# Substitutions in a minibinder against a Shewanella HEPN domain protein

A surface that mixes charged, polar and hydrophobic groups poses a chemical problem: a binder must cover the greasy parts while compensating each polar group for the water it loses. The site on this HEPN domain-containing protein from Shewanella was such a surface, with glutamates, leucines, hydroxyl groups and amides close together.

Target sequence: MDTKTRRMRQTASMYLGVSQRLFDTKNGDDGWVGALNAALAIEVFIKSHLAYTDKTVPKKHGLLALFLRLNGREQNHLIKEYKAESEGTQLSGNLKEDLIKFNNLFVDARYIYDKGSIKSTGNDVLLCANILSTIIYSMQGS

Starting minibinder, 81 residues: PSEAEEEAARARVEEMLDEIRAQLAEVRSLKENGASPEDIQRARDEFRRLQRELRRFLSDNTFLKGALGPLQELIQEEAAL

Structure prediction before any mutation:
């Protein structure tokens, strides 16, 4: 595995670690900054897999758009494994739908001062990031 | 949930994490001892199954935040084997 892919995966894990620590706090506003960091982890995990397979890594932040740049076999593997790993959790089990949902965290962050509440439940995006970490680490190996 | 229920749930999470740690040690031992690829994969599948159980438990007990941090460390360790 090349240095770029390893560094990107490490960066994604760092965002996930920040998210986990923020969700560890007991106050009621866990929530937004932790969720943003989890969404960033998802983004960089997907980007790391584009790099792992020698694809161009786009600068855009659309989570579904990044996922769709993977080849069909990679997409199907992630969809299948995500459904299996999310079974019995609060996640929908539909990776594409969840990526669309969690991309809203990036949009909502620009307008948080106008919003009375946030749509995300907080720790569902953290679960998604953790599951994708598991699958992507398994696909790439050491 | 009551304070007693929260304490019991936190204790269960630590118990589940210990099971996951023990399974990681099993995977490591099998690799170090030159076990068959089939035996190693079976142990890795069990590691994944235990992770799913922890995630399900956390989803049933949403007041438990932060237990995924220790799990993430174990995921990275397993991938490095």
């Amino acid at each position: 595995m090349d240095t770029k892919t390893r560094r990107m995966r490490q960066t994604a894990s760092m965002y996930l670690g920040v998210s986990q620590r923020l969700f560890d706090t007991k106050n009621g506003d866990d929530g937004w900054v932790g969720a943003l960091n989890a969404a960033l982890a998802i983004e960089v995990f997907i980007k790391s897999h584009l790099a792992y397979t020698d694809k161009t890594v786009p600068k855009k932040h659309g989570l579904l758009a990044l996922f769709l740049r993977l080849n069909g076999r990679e997409q199907n593997h992630l969809i299948k494994e995500y459904k299996a790993e999310s079974e019995g959790t609060q996640l929908s089990g539909n990776l594409k739908e969840d990526l669309i949902k969690f991309n809203n965290l990036f949009v909502d962050a620009r307008y948080i001062y106008d919003k009375g509440s946030i749509k995300s439940t907080g720790n569902d995006v953290l679960l998604c990031a953790n599951i994708l970490s598991t699958i992507i680490y398994s696909m790439q190996g050491s | 949930p009551s304070e007693a229920e929260e304490e019991a749930a936190r204790a269960r999470v630590e118990e589940m994490l210990d099971e996951i740690r023990a399974q990681l040690a099993e995977v490591r031992s099998l690799k170090e001892n030159g076990a068959s690829p089939e035996d190693i994969q079976r142990a890795r599948d069990e590691f994944r199954r235990l992770q799913r159980e922890l995630r399900r438990f956390l989803s049933d007990n949403t007041f438990l935040k932060g237990a995924l941090g220790p799990l993430q460390e174990l995921i990275q360790e397993e991938a490095a084997l």

All structures and binding outcomes here were predicted by computation, and none was measured in an assay. Each candidate was made from the best design so far, called the parent, and compared with it.

## Q72E

Gln72, in binder helix 3, lay against target Leu16 and hydrogen-bonded to Ser133. By prediction, the Q72E variant should bind far less tightly than the parent.

No reliable pose emerged. Glutamate has nearly the shape of glutamine, so its charge or its inability to donate a hydrogen bond was the likely cause.

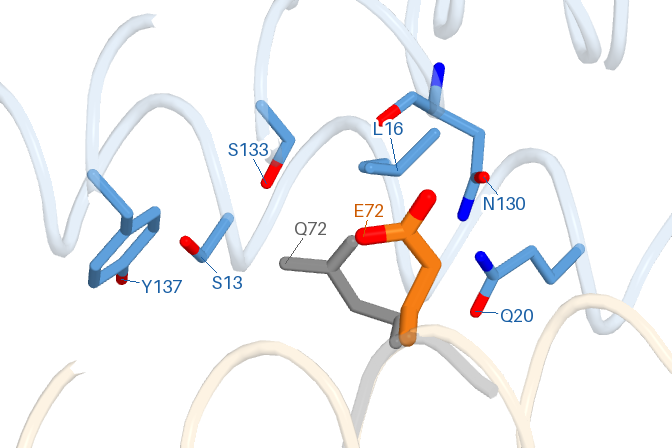
Q72E overlaid on the parent's pose near target Leu16 and Ser133, with the old side chain gray, the new one orange and target residues blue. Each close-up shows one of several predicted models, with close polar atoms joined by dashes; only those that persist from model to model count as bonds in the text.

## R55L

Arg55, in binder helix 2, formed a salt bridge with target Glu85, rested on Leu127 and Ile131, and hydrogen-bonded to Asn130 and Thr134. Predicted affinity after R55L was greatly reduced.

The candidate could not be placed with confidence. Leucine might replace some hydrophobic contact, but presumably could not make up for arginine's charge and hydrogen bonds.

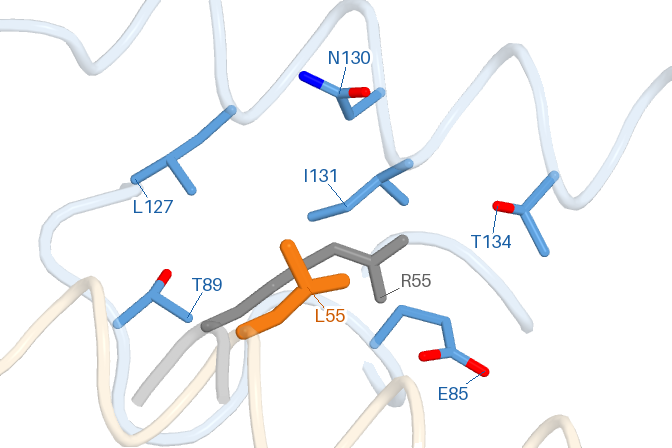
R55L beside target Glu85, Leu127, Asn130, Ile131 and Thr134.

## Q72L and A80V

Both substitutions fell in binder helix 3, where Gln72 met target Leu16 and Ser133, and Ala80 grazed target Ser142. Our model suggested that the pair severely hindered recognition.

The binding geometry was uncertain. Leucine cannot hydrogen-bond to a serine through its side chain, a plausible cost, although the valine may also have contributed.

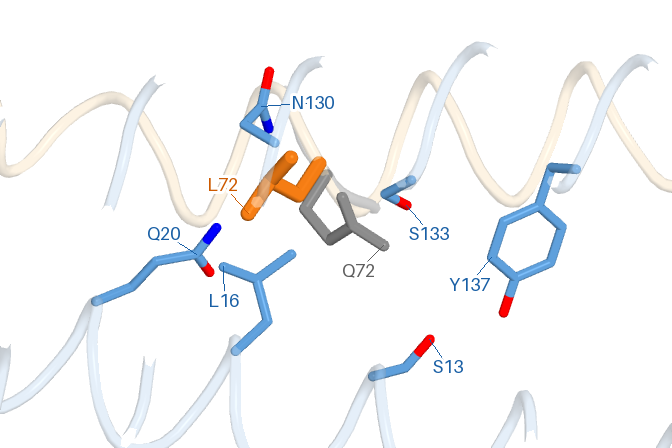
Q72L overlaid on the parent's pose near target Leu16 and Ser133.

## L68M and G69H

In binder helix 3, Leu68 sat against target Leu126, Leu127 and Asn130, with a backbone hydrogen bond to target Gln20, which binder Gly69 only brushed. Should L68M and G69H be made, recognition was expected to deteriorate sharply.

No dependable complex resulted. Either the more flexible methionine or the added bulk of histidine could have disturbed the fit.

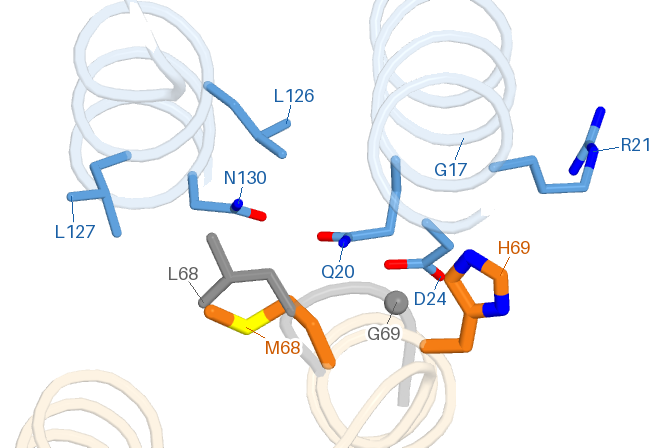
L68M and G69H near target Gln20, Leu126, Leu127 and Asn130.

## R48P and Q76F

Arg48, in binder helix 2, formed salt bridges with target Glu81 and Glu85 and leaned on Thr134. Gln76, in binder helix 3, lay against target Tyr137. The variant with R48P and Q76F was predicted to bind far less tightly than the parent.

Its pose was unresolved. Proline removes the charge and tends to disrupt helices, making it a reasonable suspect, but its effect was not separated from that of phenylalanine.

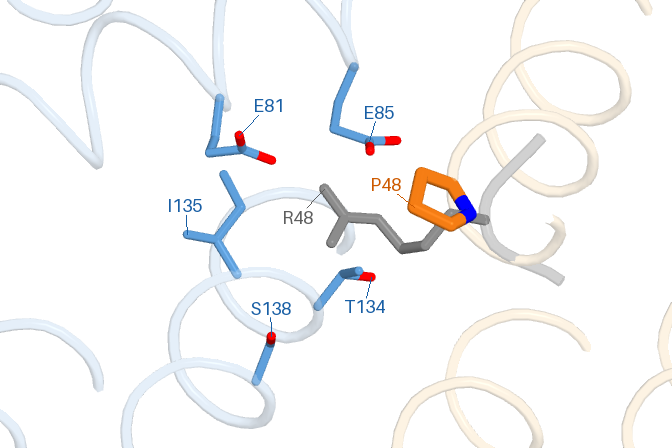
R48P overlaid on the parent's pose near target Glu81, Glu85 and Thr134.

## T62H and L68E

Thr62, in a binder loop, made glancing contact with target Gln90, while binder Leu68 covered target Leu126 and Leu127. Computed affinity after T62H and L68E fell steeply.

No convincing placement was found. Burying a carboxylate against leucines is costly and may explain the loss, though the loop substitution could have shared in it.

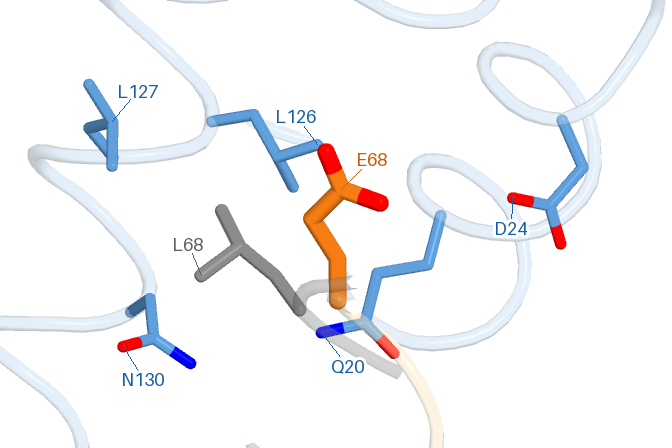
L68E overlaid on the parent's pose near target Leu126 and Leu127.

## Q76E

This substitution put a negative charge at binder Gln76, which rested on target Tyr137. Our model suggested that Q76E left recognition about the same, and the parent was retained.

Glu76 kept the tyrosine contact and hydrogen-bonded to target Ser13. Binder Lys65 gained contact with target Asn123, while binder Leu68 lost its packing against target Asn130. These changes may have roughly cancelled.

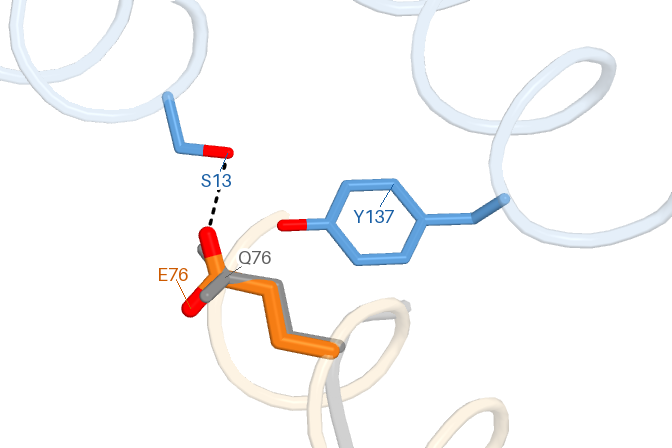
Q76E beside target Ser13 and Tyr137.

## R52Y and Q76T

Arg52, in binder helix 2, lay along target Glu85 in a salt bridge, and binder Gln76 touched target Tyr137. With R52Y and Q76T, recognition was expected to deteriorate greatly.

The candidate had no well-defined pose. Tyrosine cannot preserve the ion pair, and threonine is shorter and less suited to helices than glutamine, so either could have been responsible.

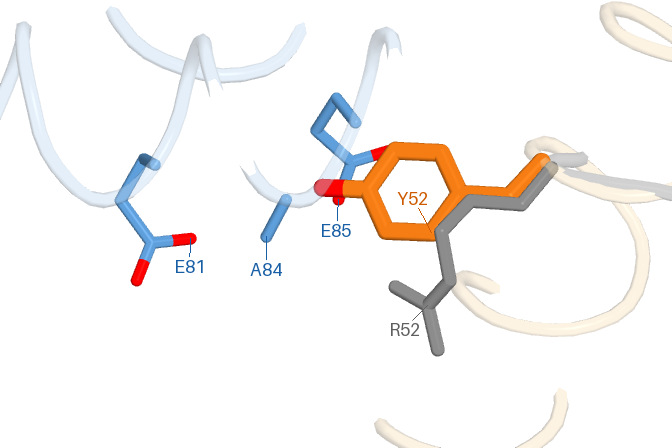
R52Y overlaid on the parent's pose near target Glu81, Ala84 and Glu85.

## R55Y and A67K

Binder Arg55 linked target Glu85 to the helix bearing Asn130 and Thr134, whereas Ala67, in binder helix 3, scarcely reached target Asp24. In the model, the variant with R55Y and A67K bound far less tightly than the parent.

Its contacts could not be assigned. Loss of the arginine's polar interactions would fit the R55L result, although the lysine's effect remained unknown.

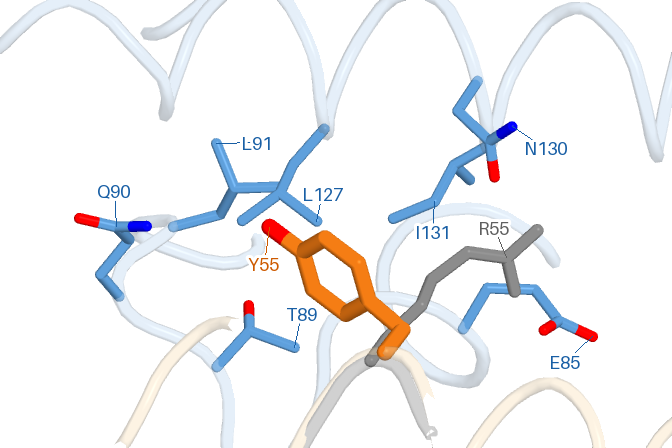
R55Y overlaid on the parent's pose near target Glu85, Leu127 and Asn130.

## I75T

Ile75, in binder helix 3, pressed against target Thr134. Predicted affinity after I75T improved, and this candidate became the parent.

Thr75 hydrogen-bonded to target Thr134 and contacted Tyr137. Binder Leu68 gained a backbone hydrogen bond to target Asn130, while binder Gln51 lost its bond to target Thr134. Threonine keeps isoleucine's branching but offers a hydroxyl, which probably suited these polar neighbours better.

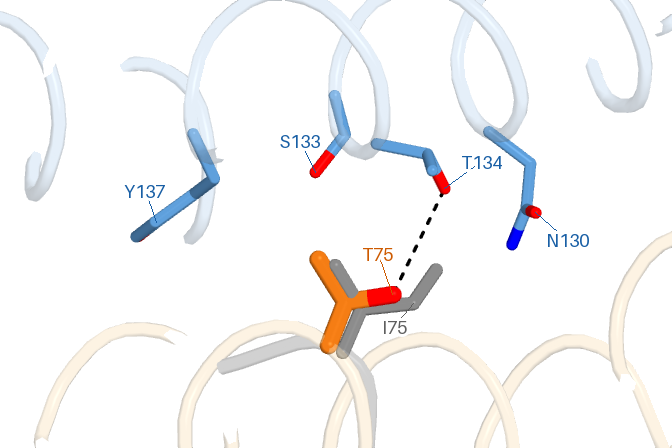
I75T beside target Asn130, Ser133, Thr134 and Tyr137.

## E6K

Glu6, in binder helix 1, had no lasting contact with the target. Our model suggested that E6K hindered recognition, and it was not kept.

Lys6 also made no steady contact, although binder Gly66 gained a backbone hydrogen bond to target Asp24. The contacts did not explain the decline.

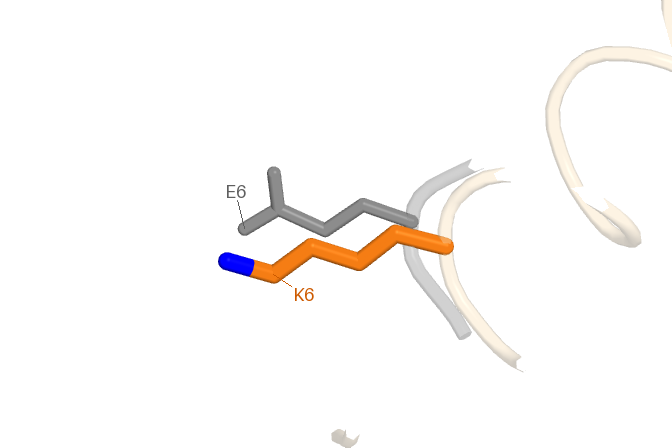
E6K, with no target residue close enough to be drawn.

## R48T and G66R

Binder Arg48 paired with target Glu81 and Glu85, and Gly66, in binder helix 3, skimmed target Gln20 and Asp24. Should R48T and G66R be made, recognition was predicted to deteriorate severely.

No trustworthy pose was obtained. Lost salt bridges, crowding where glycine had been, or both could have accounted for this.

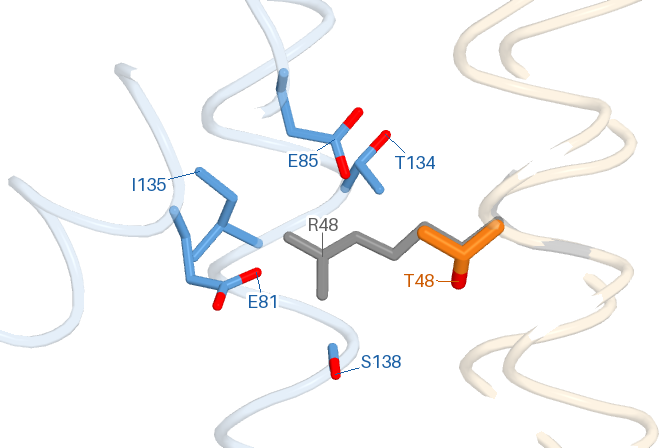
R48T overlaid on the parent's pose near target Glu81 and Glu85.

## R48N and L68T

This candidate replaced binder Arg48, beside the same target glutamates, and binder Leu68, against target Leu126, Leu127 and Asn130. The variant was expected to bind far less tightly than the parent.

Its placement was uncertain. Asparagine lacks arginine's reach and charge, and threonine offers less hydrophobic surface than leucine, so both patches may have suffered.

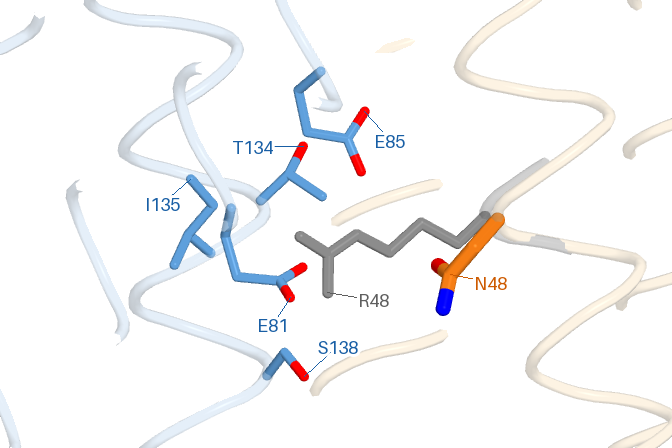
R48N overlaid on the parent's pose near target Glu81 and Glu85.

## R55L and A80G

Binder Arg55 still engaged target Glu85, Leu127, Asn130, Ile131 and Thr134, while binder Ala80 lightly touched target Ser142. Modelled affinity after R55L and A80G was greatly reduced.

Again no reliable complex emerged. R55L alone had done similar damage in the starting design and was probably sufficient here.

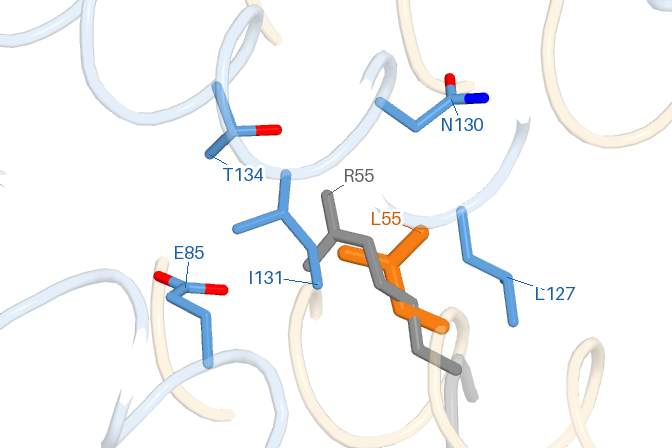
R55L among target Glu85, Leu127, Asn130, Ile131 and Thr134.

## T62P

In the binder loop, Thr62 just reached target Gln90 and Asn123. Our model suggested that T62P hindered recognition, so the parent stood.

Pro62 made no persistent target contact. Hydrogen bonds appeared from binder Ser59 and Gly66 to target Gln90 and Asp24, respectively, but those from binder Leu68 and Thr75 to target Asn130 and Thr134 disappeared. A stiffer loop may have shifted helix 3.

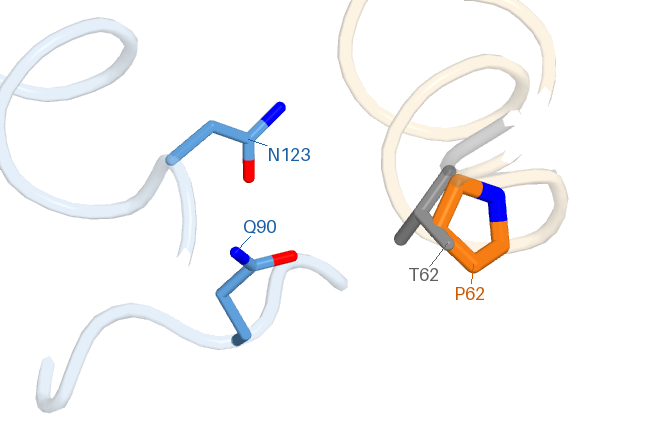
T62P near target Gln90 and Asn123.

## G69Y

Gly69, in binder helix 3, formed a backbone hydrogen bond to target Gln20. With G69Y, recognition was expected to deteriorate, and the substitution was dropped.

Tyr69 kept that bond and added packing against target Gly17 and Gln20. The contacts alone did not account for the loss.

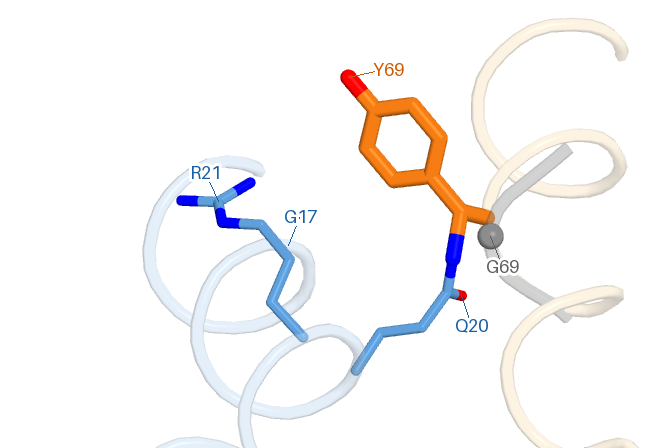
G69Y beside target Gly17, Gln20 and Arg21.

## T62P and K65F

Binder Thr62 lay at the fringe of target Gln90 and Asn123. Lys65, in binder helix 3, rested on target Phe23, hydrogen-bonded to Asn123 and made a backbone hydrogen bond to Gln20. The variant with T62P and K65F was predicted to bind far more tightly than the parent, and both substitutions were carried forward.

Phe65 kept the backbone bond and settled against target Asn123 and Leu127, while Pro62 grazed Asn123. The aromatic ring plausibly extended the hydrophobic contact beside binder Leu68. Because T62P alone had been unfavorable, the gain seemed to require K65F, but whether proline helped in its presence was not established.

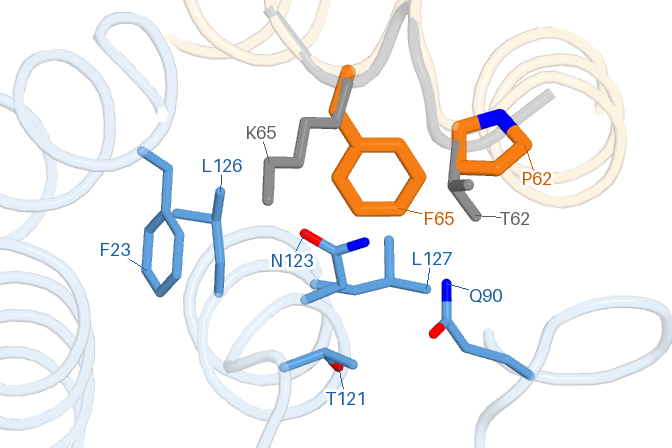
K65F and T62P near target Phe23, Gln90, Asn123 and Leu127.

## R48T

In the new parent, binder Arg48 retained its salt bridges to target Glu81 and Glu85 and its contact with Thr134. Predicted affinity after R48T alone was greatly reduced.

Thr48 hardly reached target Glu85. A new hydrogen bond from binder Ser59 to target Gln90 apparently could not compensate for the missing ion pairs.

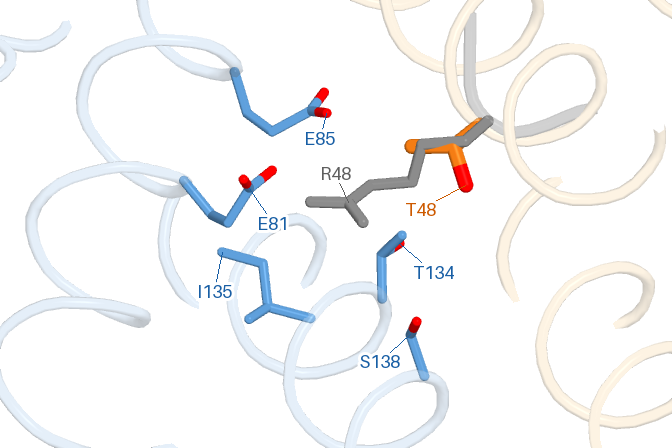
R48T near target Glu81, Glu85 and Thr134.

## R48G

This substitution removed the side chain with which binder Arg48 reached target Glu81, Glu85 and Thr134. Our model suggested that R48G severely hindered recognition.

Gly48 had no stable target contact. Glycine may also have loosened the helix, but the loss shared by every replacement here was a long, positively charged side chain.

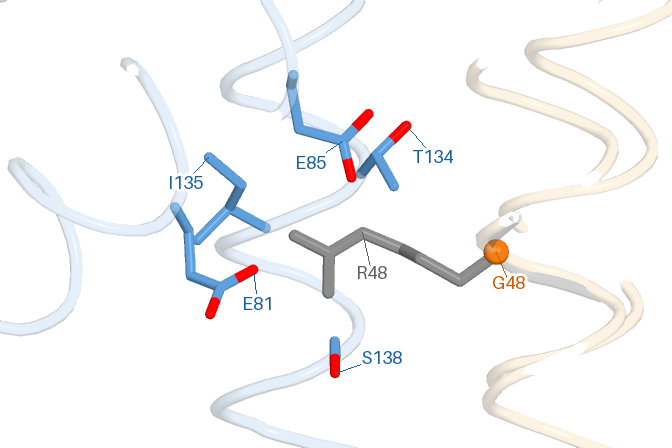
R48G near target Glu81, Glu85 and Thr134.

## The design with T62P, K65F and I75T

The best design carried T62P, K65F and I75T. It had a confidently modelled interface and was predicted to bind far better than the starting design.

Final sequence: PSEAEEEAARARVEEMLDEIRAQLAEVRSLKENGASPEDIQRARDEFRRLQRELRRFLSDNPFLFGALGPLQELTQEEAAL

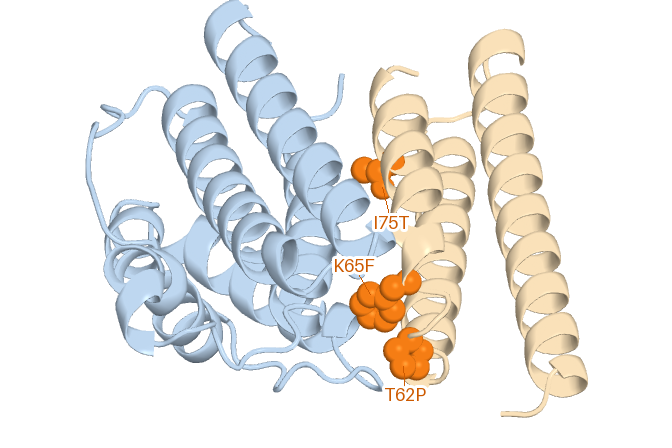
The final complex, with the target pale blue, the binder pale orange and the side chains from T62P, K65F and I75T as orange spheres.

On binder helix 2, the predictions favored arginines facing target Glu81 and Glu85. Single substitutions supported this at positions 48 and 55, whereas Arg52 was changed only in a pair. Binder Arg56 and Ser59 also touched the adjoining target loop but were never varied.

On binder helix 3, they favored hydrophobic side chains around target Leu126 and Leu127: Phe65, accompanied by Pro62 in the loop, and Leu68, whose replacements all came in pairs. Further along they favored neutral polar groups, with Gln72 beside target Ser133 and Thr75 beside target Tyr137, although the threonine's hydrogen bond to target Thr134 was absent from the final complex. Binder position 76 accepted glutamine or glutamate.

The predictions argued against neutral replacements for the tested arginines, a carboxylate at binder position 72, tyrosine at 69, lysine at 6 and Pro62 without Phe65. Overall, they favored long cationic side chains at the target's acidic patch, hydrophobic ones over its leucines, and amides or hydroxyls along the polar stretch beside them.